A phenylalanine stands out from a helix of the target, a YfcL family protein from Ferrimonas, in a mostly helical site that mixes hydrophobic and acidic residues. The binder is a nanobody of 120 residues. Every structure and every change in binding described here is computed, not measured.

Target sequence: MLEQIEQQANQWMTEMVEQGSDDQVFASGYLQGHLALSLSTLEESGGELLSCLAQDMLVRLDEASSELAPEDLALVHNAWQQLLSRLQQH

Starting binder sequence: QVQLQESGGGLVQPGGSLRLSCAASGFISGIALMYWVRQAPEKGLEWVSTINSDGSRIYYKDSVKGRFTVSRDNAKNTLYLQMNSLKPEDAAQYYCAAYAEEDGTVYLYRGQGTQVTVSS

Numbering runs sequentially along each chain, with no antibody scheme. Each variant makes one replacement in the template, the best binder so far.

## Thr105 to Glu

Binder Thr105, in CDR3, only grazes target Asn10 and Thr14. If it becomes Glu, would you expect a stronger or weaker binder?

Stronger, by prediction, and this variant becomes the template. Glu105 merely brushes target Thr14, so the contacts leave the gain unexplained.

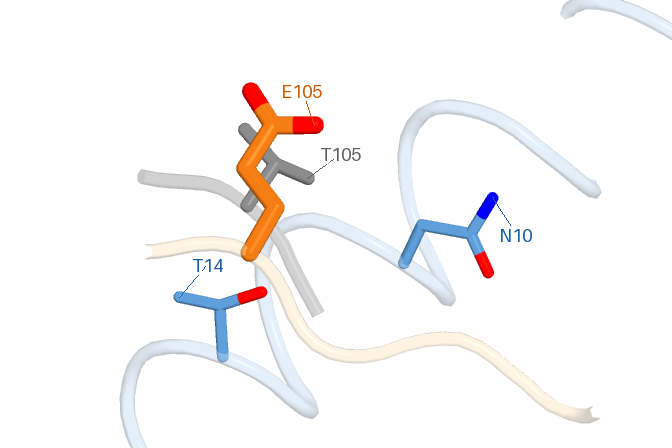
Thr105 (gray) to Glu (orange), with target Asn10 and Thr14 (blue). Here and below, any dashes link polar atoms that lie close in one sampled model; the text counts only contacts that most of the models share.

## Tyr59 to Gly

Binder Tyr59, in CDR2, rests against target Phe26, Glu67, Leu68, Ala69 and Asp72, hydrogen bonding to Asp72 and the Ala69 backbone. What verdict would you give Gly here?

Very unfavourable; predicted binding falls steeply, and no reliable complex emerges. Losing the ring and its hydroxyl probably removes an anchor.

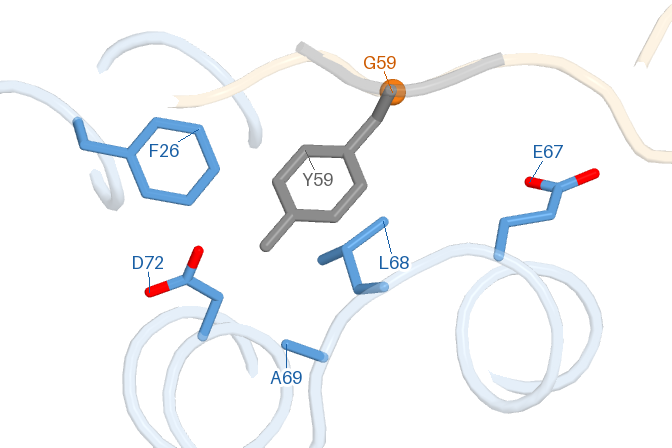
Tyr59 to Gly, overlaid on the template's pose, with target Phe26, Ala69 and Asp72.

## Arg57 to Gly

Binder Arg57, in CDR2, forms salt bridges with target Asp23 and Asp72 and leans on Phe26. Is the Gly variant a weaker or stronger partner?

Far weaker, the prediction suggests. The binder cannot be placed with confidence, plausibly because the aspartates lose their positive partner.

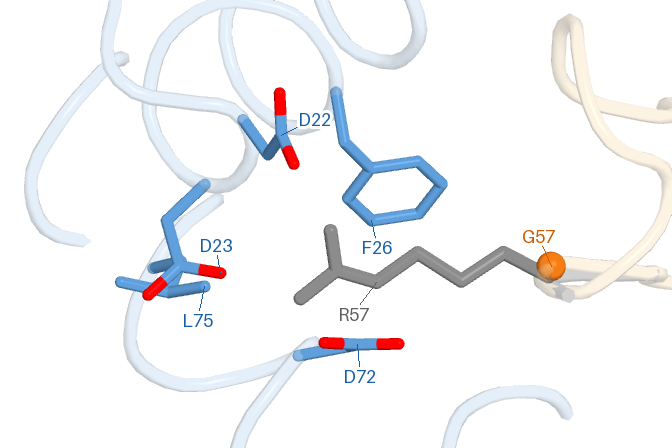
Arg57 to Gly, overlaid on the template's pose, with target Asp23, Phe26 and Asp72.

## Tyr99 to Gln

Binder Tyr99, in CDR3, contacts target Met13, Val17, Ser28, Gly29 and Gln32, hydrogen bonding to Ser28. How does Gln alter recognition?

Predicted recognition improves, and Gln99 joins the template. It hydrogen bonds to target Gln32; a slender amide may fit here more comfortably than a bulky ring.

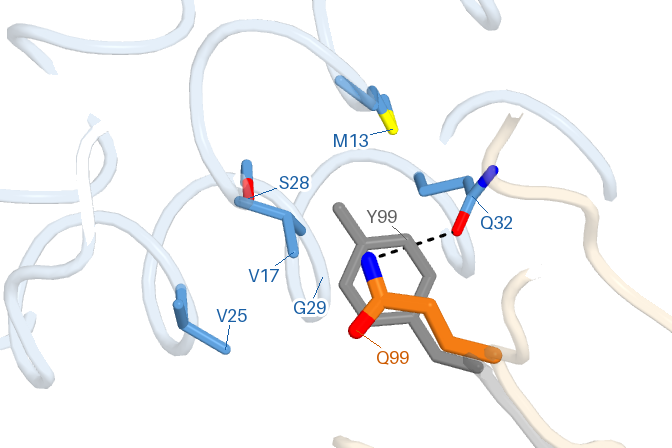
Tyr99 to Gln, with target Met13, Ser28, Gly29 and Gln32.

## Ala32 to Ile

Binder Ala32, in CDR1, scarcely reaches target Val25. Is the Ile variant worse at binding than the template?

No, it is predicted to be better, and it is carried forward. Ile32 meets target Val17, while binder Thr50 gains contact with target Tyr30. The larger hydrophobic side chain probably fills space that Ala leaves open.

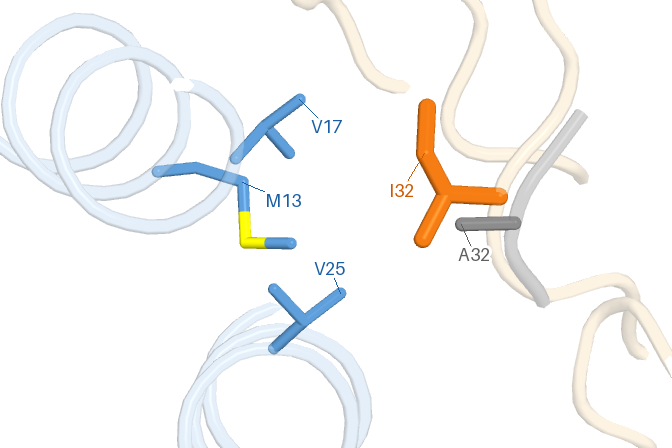
Ala32 to Ile, with target Met13, Val17 and Val25.

## Tyr59 to Trp

Binder Tyr59 lies against target Phe26 and hydrogen bonds to Ala69 and Asp72. With Trp instead, would you call the binder stronger or weaker?

Much weaker, as computed, with no dependable binding arrangement. Trp is aromatic too, but is probably too broad and cannot reproduce the hydroxyl's bonds.

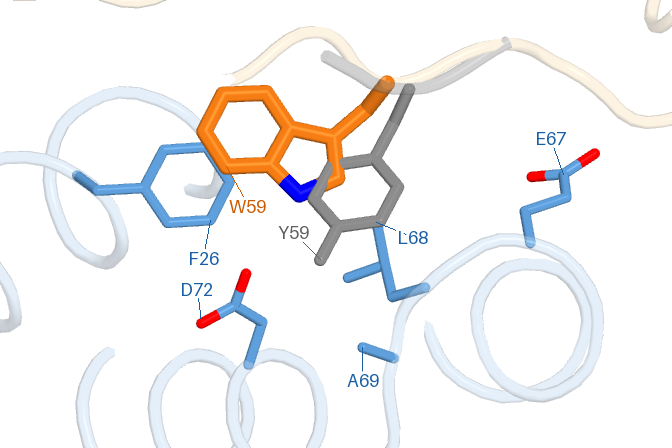
Tyr59 to Trp, overlaid on the template's pose, with target Phe26, Ala69 and Asp72.

## Arg57 to Thr

Binder Arg57 pairs with target Asp23 and Asp72. What is your verdict on Thr?

Strongly unfavourable; predicted binding drops sharply, and the binder's placement is uncertain. A short, neutral side chain presumably cannot stand in for a long, charged one, even when it is polar.

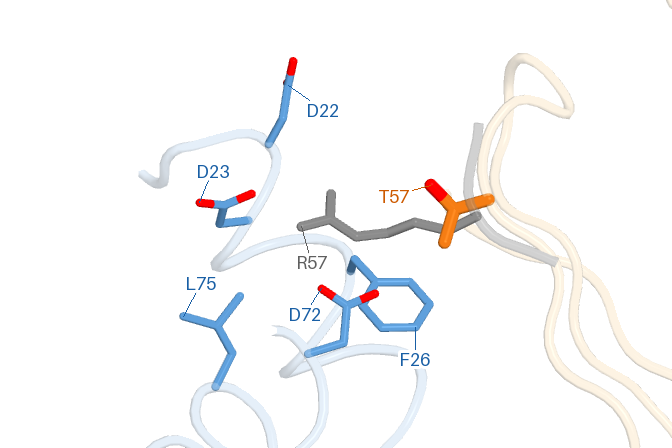
Arg57 to Thr, overlaid on the template's pose, with target Asp23 and Asp72.

## Tyr35 to Phe

Binder Tyr35, in CDR1, covers target Gly33 and hydrogen bonds to the Gly29 backbone. Is the Phe variant a weaker or stronger partner?

Apparently neither, in the prediction, so Tyr stays. Phe35 still covers target Gly33 without the hydrogen bond, suggesting that the hydroxyl adds little.

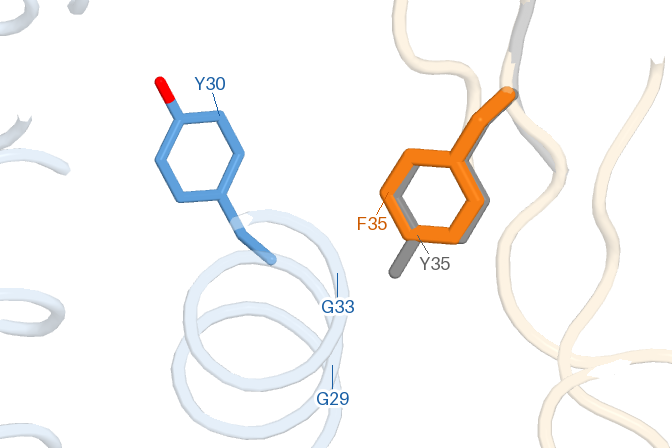
Tyr35 to Phe, with target Gly29, Tyr30 and Gly33.

## Glu105 to Phe

Binder Glu105 just skims target Thr14. How does Phe change the way the binder recognises the target?

Modelled recognition is essentially unchanged, and Glu remains. Phe105 makes the same glancing contact, so neither charge nor a ring seems decisive here.

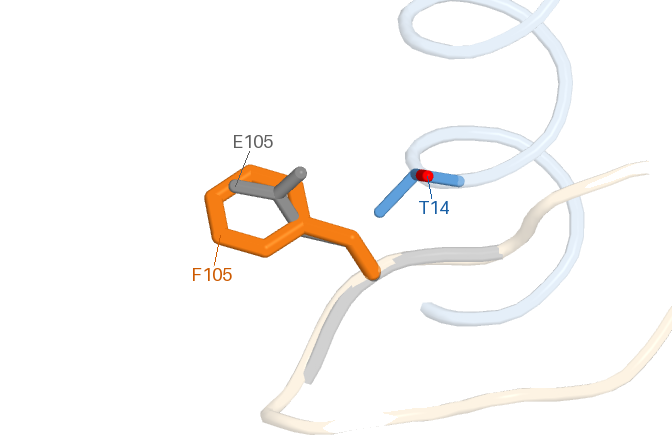
Glu105 to Phe, with target Thr14.

## Tyr59 to Met

Binder Tyr59 combines packing around target Phe26 and Leu68 with hydrogen bonds to Ala69 and Asp72. Does the Met variant bind worse than the template?

Yes, far worse by prediction. Met59 touches target Phe26, Tyr30, Leu68 and Asp72 but makes no hydrogen bonds. Binder Thr50 shifts from target Tyr30 to Phe26, while binder Leu33 and Arg57 lose packing against target Tyr30 and Asp23, respectively. Hydrophobic contact alone appears insufficient.

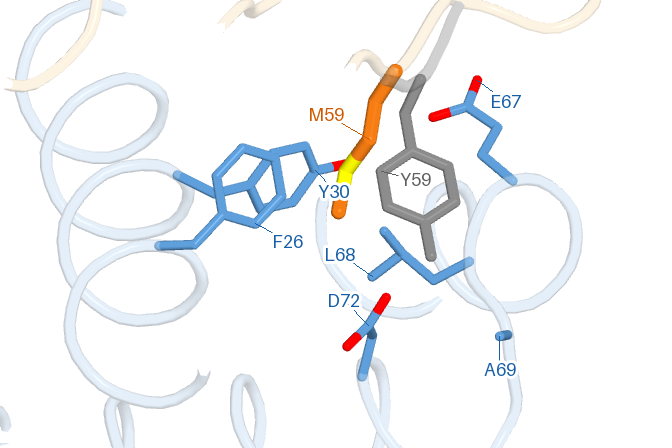
Tyr59 to Met, with target Phe26, Tyr30, Leu68 and Asp72.

## Val106 to Leu

Binder Val106, in CDR3, nestles among target Met13, Thr14 and Val17, its backbone hydrogen bonding to Thr14. Would Leu make a stronger or weaker binder?

A much weaker one is predicted. Of those contacts Leu106 keeps only Met13, and binder Leu33 parts from target Tyr30. The longer side chain may push the loop off the helix.

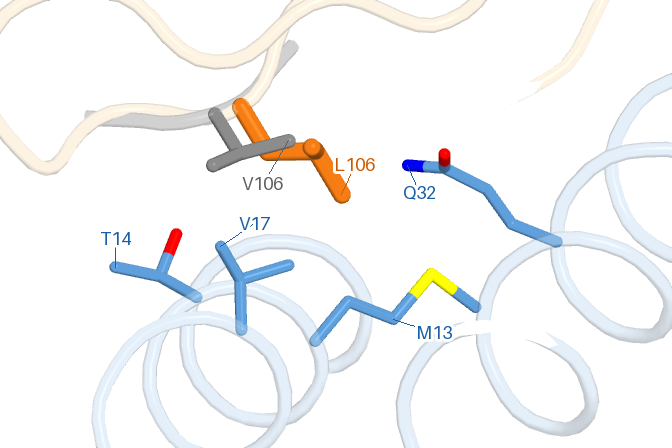
Val106 to Leu, with target Met13, Thr14 and Val17.

## Gln99 to Asn

In this template, binder Gln99 lies against target Gly29 and hydrogen bonds to its backbone and to target Gln32. How would you judge Asn?

Unfavourable; computed binding goes down. Asn99 keeps the hydrogen bonds, and binder Leu108 settles against target Gln32, but the Gly29 packing disappears. Asn may be too short to bond and pack at once.

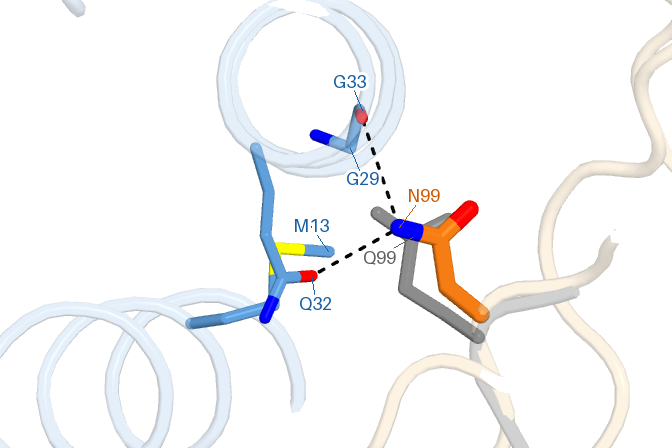
Gln99 to Asn, with target Gly29 and Gln32.

## Arg57 to Ser

Binder Arg57 runs along target Phe26 and reaches Asp23 and Asp72. Is the Ser variant a weaker or stronger partner?

Far weaker, it appears from the prediction, which yields no trustworthy pose. Ser probably supplies neither the packing nor the charge attraction.

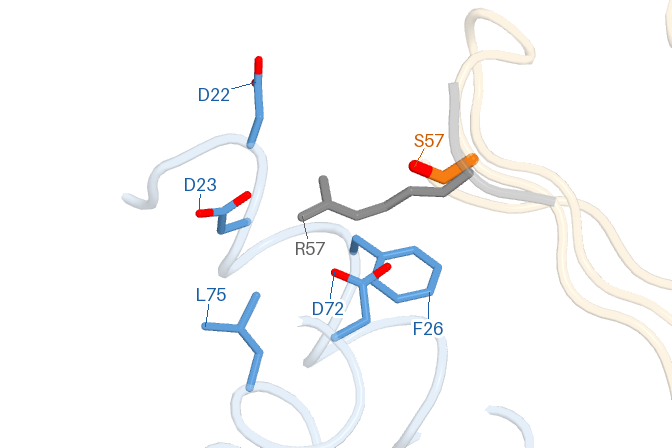
Arg57 to Ser, overlaid on the template's pose, with target Asp23, Phe26 and Asp72.

## Arg57 to Ile

Besides its salt bridges, binder Arg57 touches the ring of target Phe26. How does hydrophobic Ile alter recognition?

Predicted recognition worsens greatly, leaving the complex unresolved. A side chain suited to an aromatic neighbour seemingly cannot make up for the missing charge and reach.

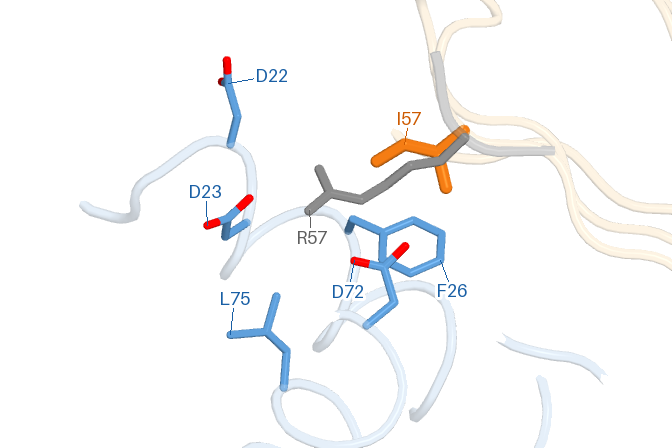
Arg57 to Ile, overlaid on the template's pose, with target Asp23, Phe26 and Asp72.

## Leu108 to Val

Binder Leu108, in CDR3, lightly contacts target Asn10, Gln32, Gly33 and Ala36. Is the Val variant worse at binding than the template?

Yes, it is predicted to be worse, although Val108 sits against target Gln32. The contacts offer no clear explanation.

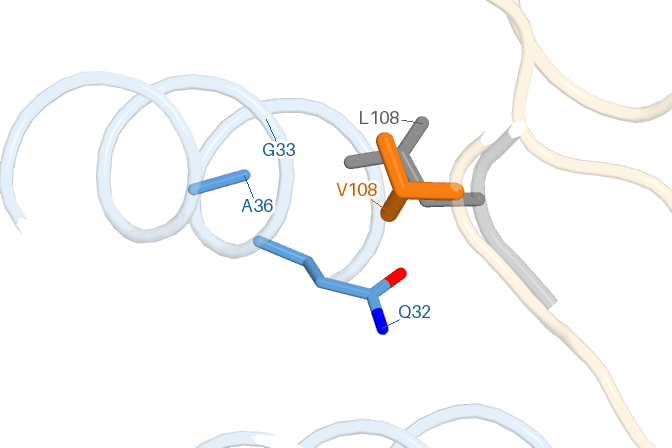
Leu108 to Val, with target Gln32, Gly33 and Ala36.

## Glu105 to Gln

Binder Glu105 has only faint contact with target Thr14. If it becomes Gln, would you call the result stronger or weaker?

Neither; predicted binding is comparable, and Glu stays. Gln105 hydrogen bonds to target Thr14 and the Asn10 backbone, and binder Leu108 meets target Gln32. The new bonds may simply replace bonds to water.

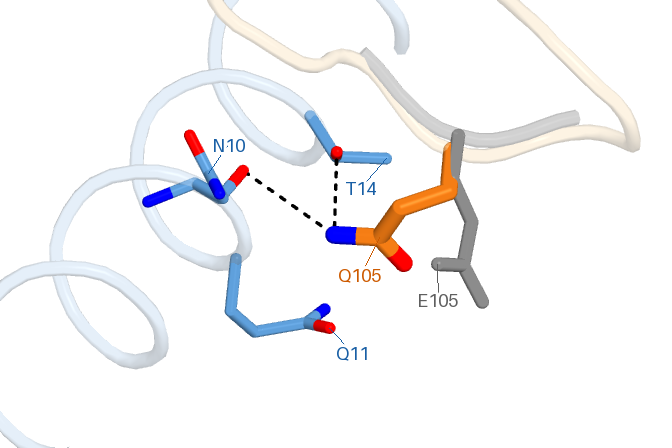
Glu105 to Gln, with target Asn10, Gln11 and Thr14.

## Tyr107 to Arg

Binder Tyr107, in CDR3, brushes target Asn10. What verdict does Arg deserve?

Neutral; computed binding is flat, and the template keeps Tyr. Arg107 lies more closely against target Asn10, a contact that seems to matter little.

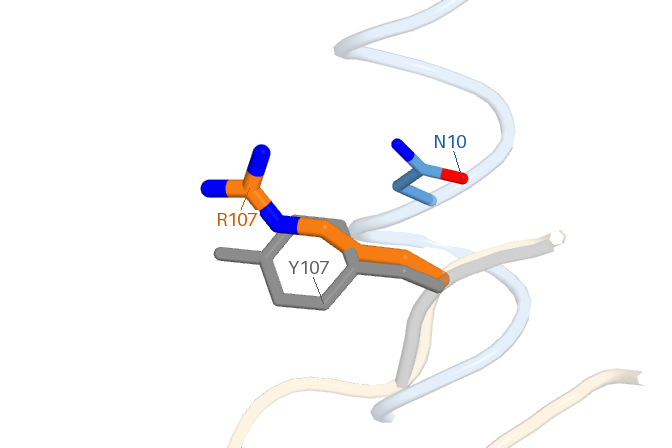
Tyr107 to Arg, with target Asn10.

## Tyr59 to Val

Binder Tyr59 spans target Phe26, Glu67 and Leu68 and hydrogen bonds to Ala69 and Asp72. Is the Val variant a weaker or stronger partner?

Much weaker, as modelled. Val59 retains the Phe26, Glu67 and Leu68 contacts but loses Ala69 and Asp72. Binder Trp47 gains target Glu67, and binder Thr50 and Asn52 gain target Phe26. Meanwhile, binder Leu33 and Thr50 leave target Tyr30, and binder Arg57 loses packing against target Asp72. This rearrangement apparently cannot replace the ring and hydroxyl.

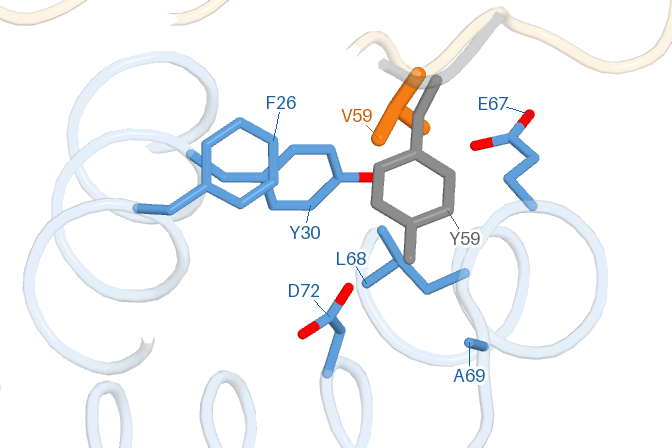
Tyr59 to Val, with target Phe26, Glu67, Leu68 and Asp72.

## What the target favours

The best design combines Ala32 to Ile, Tyr99 to Gln and Thr105 to Glu. Its complex is confidently modelled, and its predicted binding is far better than that of the start.

Final binder sequence: QVQLQESGGGLVQPGGSLRLSCAASGFISGIILMYWVRQAPEKGLEWVSTINSDGSRIYYKDSVKGRFTVSRDNAKNTLYLQMNSLKPEDAAQYYCAAQAEEDGEVYLYRGQGTQVTVSS

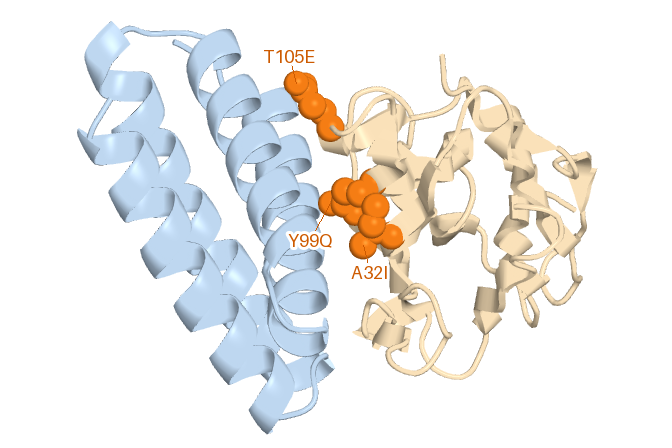
The final complex, with the target pale blue, the binder pale orange and the changed side chains as orange spheres.

The predictions favour an interface anchored by CDR2 around target Phe26. Binder position 57 calls for the long, positive Arg, which reaches target Asp23 and Asp72; Gly, Ser, Thr and Ile all fare far worse. Position 59 calls for Tyr, with its ring and its hydrogen bonds to target Ala69 and Asp72; Gly, Val, Met and Trp are all poor substitutes.

Elsewhere on the binder, the predictions favour a close match in size: compact Val106 against target Met13, Thr14 and Val17, hydrophobic Ile32 against target Val17, and the amide of Gln99 beside target Gly29 and Gln32. There is more freedom at binder position 105, where Glu beats Thr but Phe and Gln do about as well as Glu, and at positions 35 and 107, which accept Phe and Arg respectively. The replacements to avoid, on these predictions, are those that disturb Arg57 or Tyr59, enlarge Val106, or shorten Gln99 or Leu108.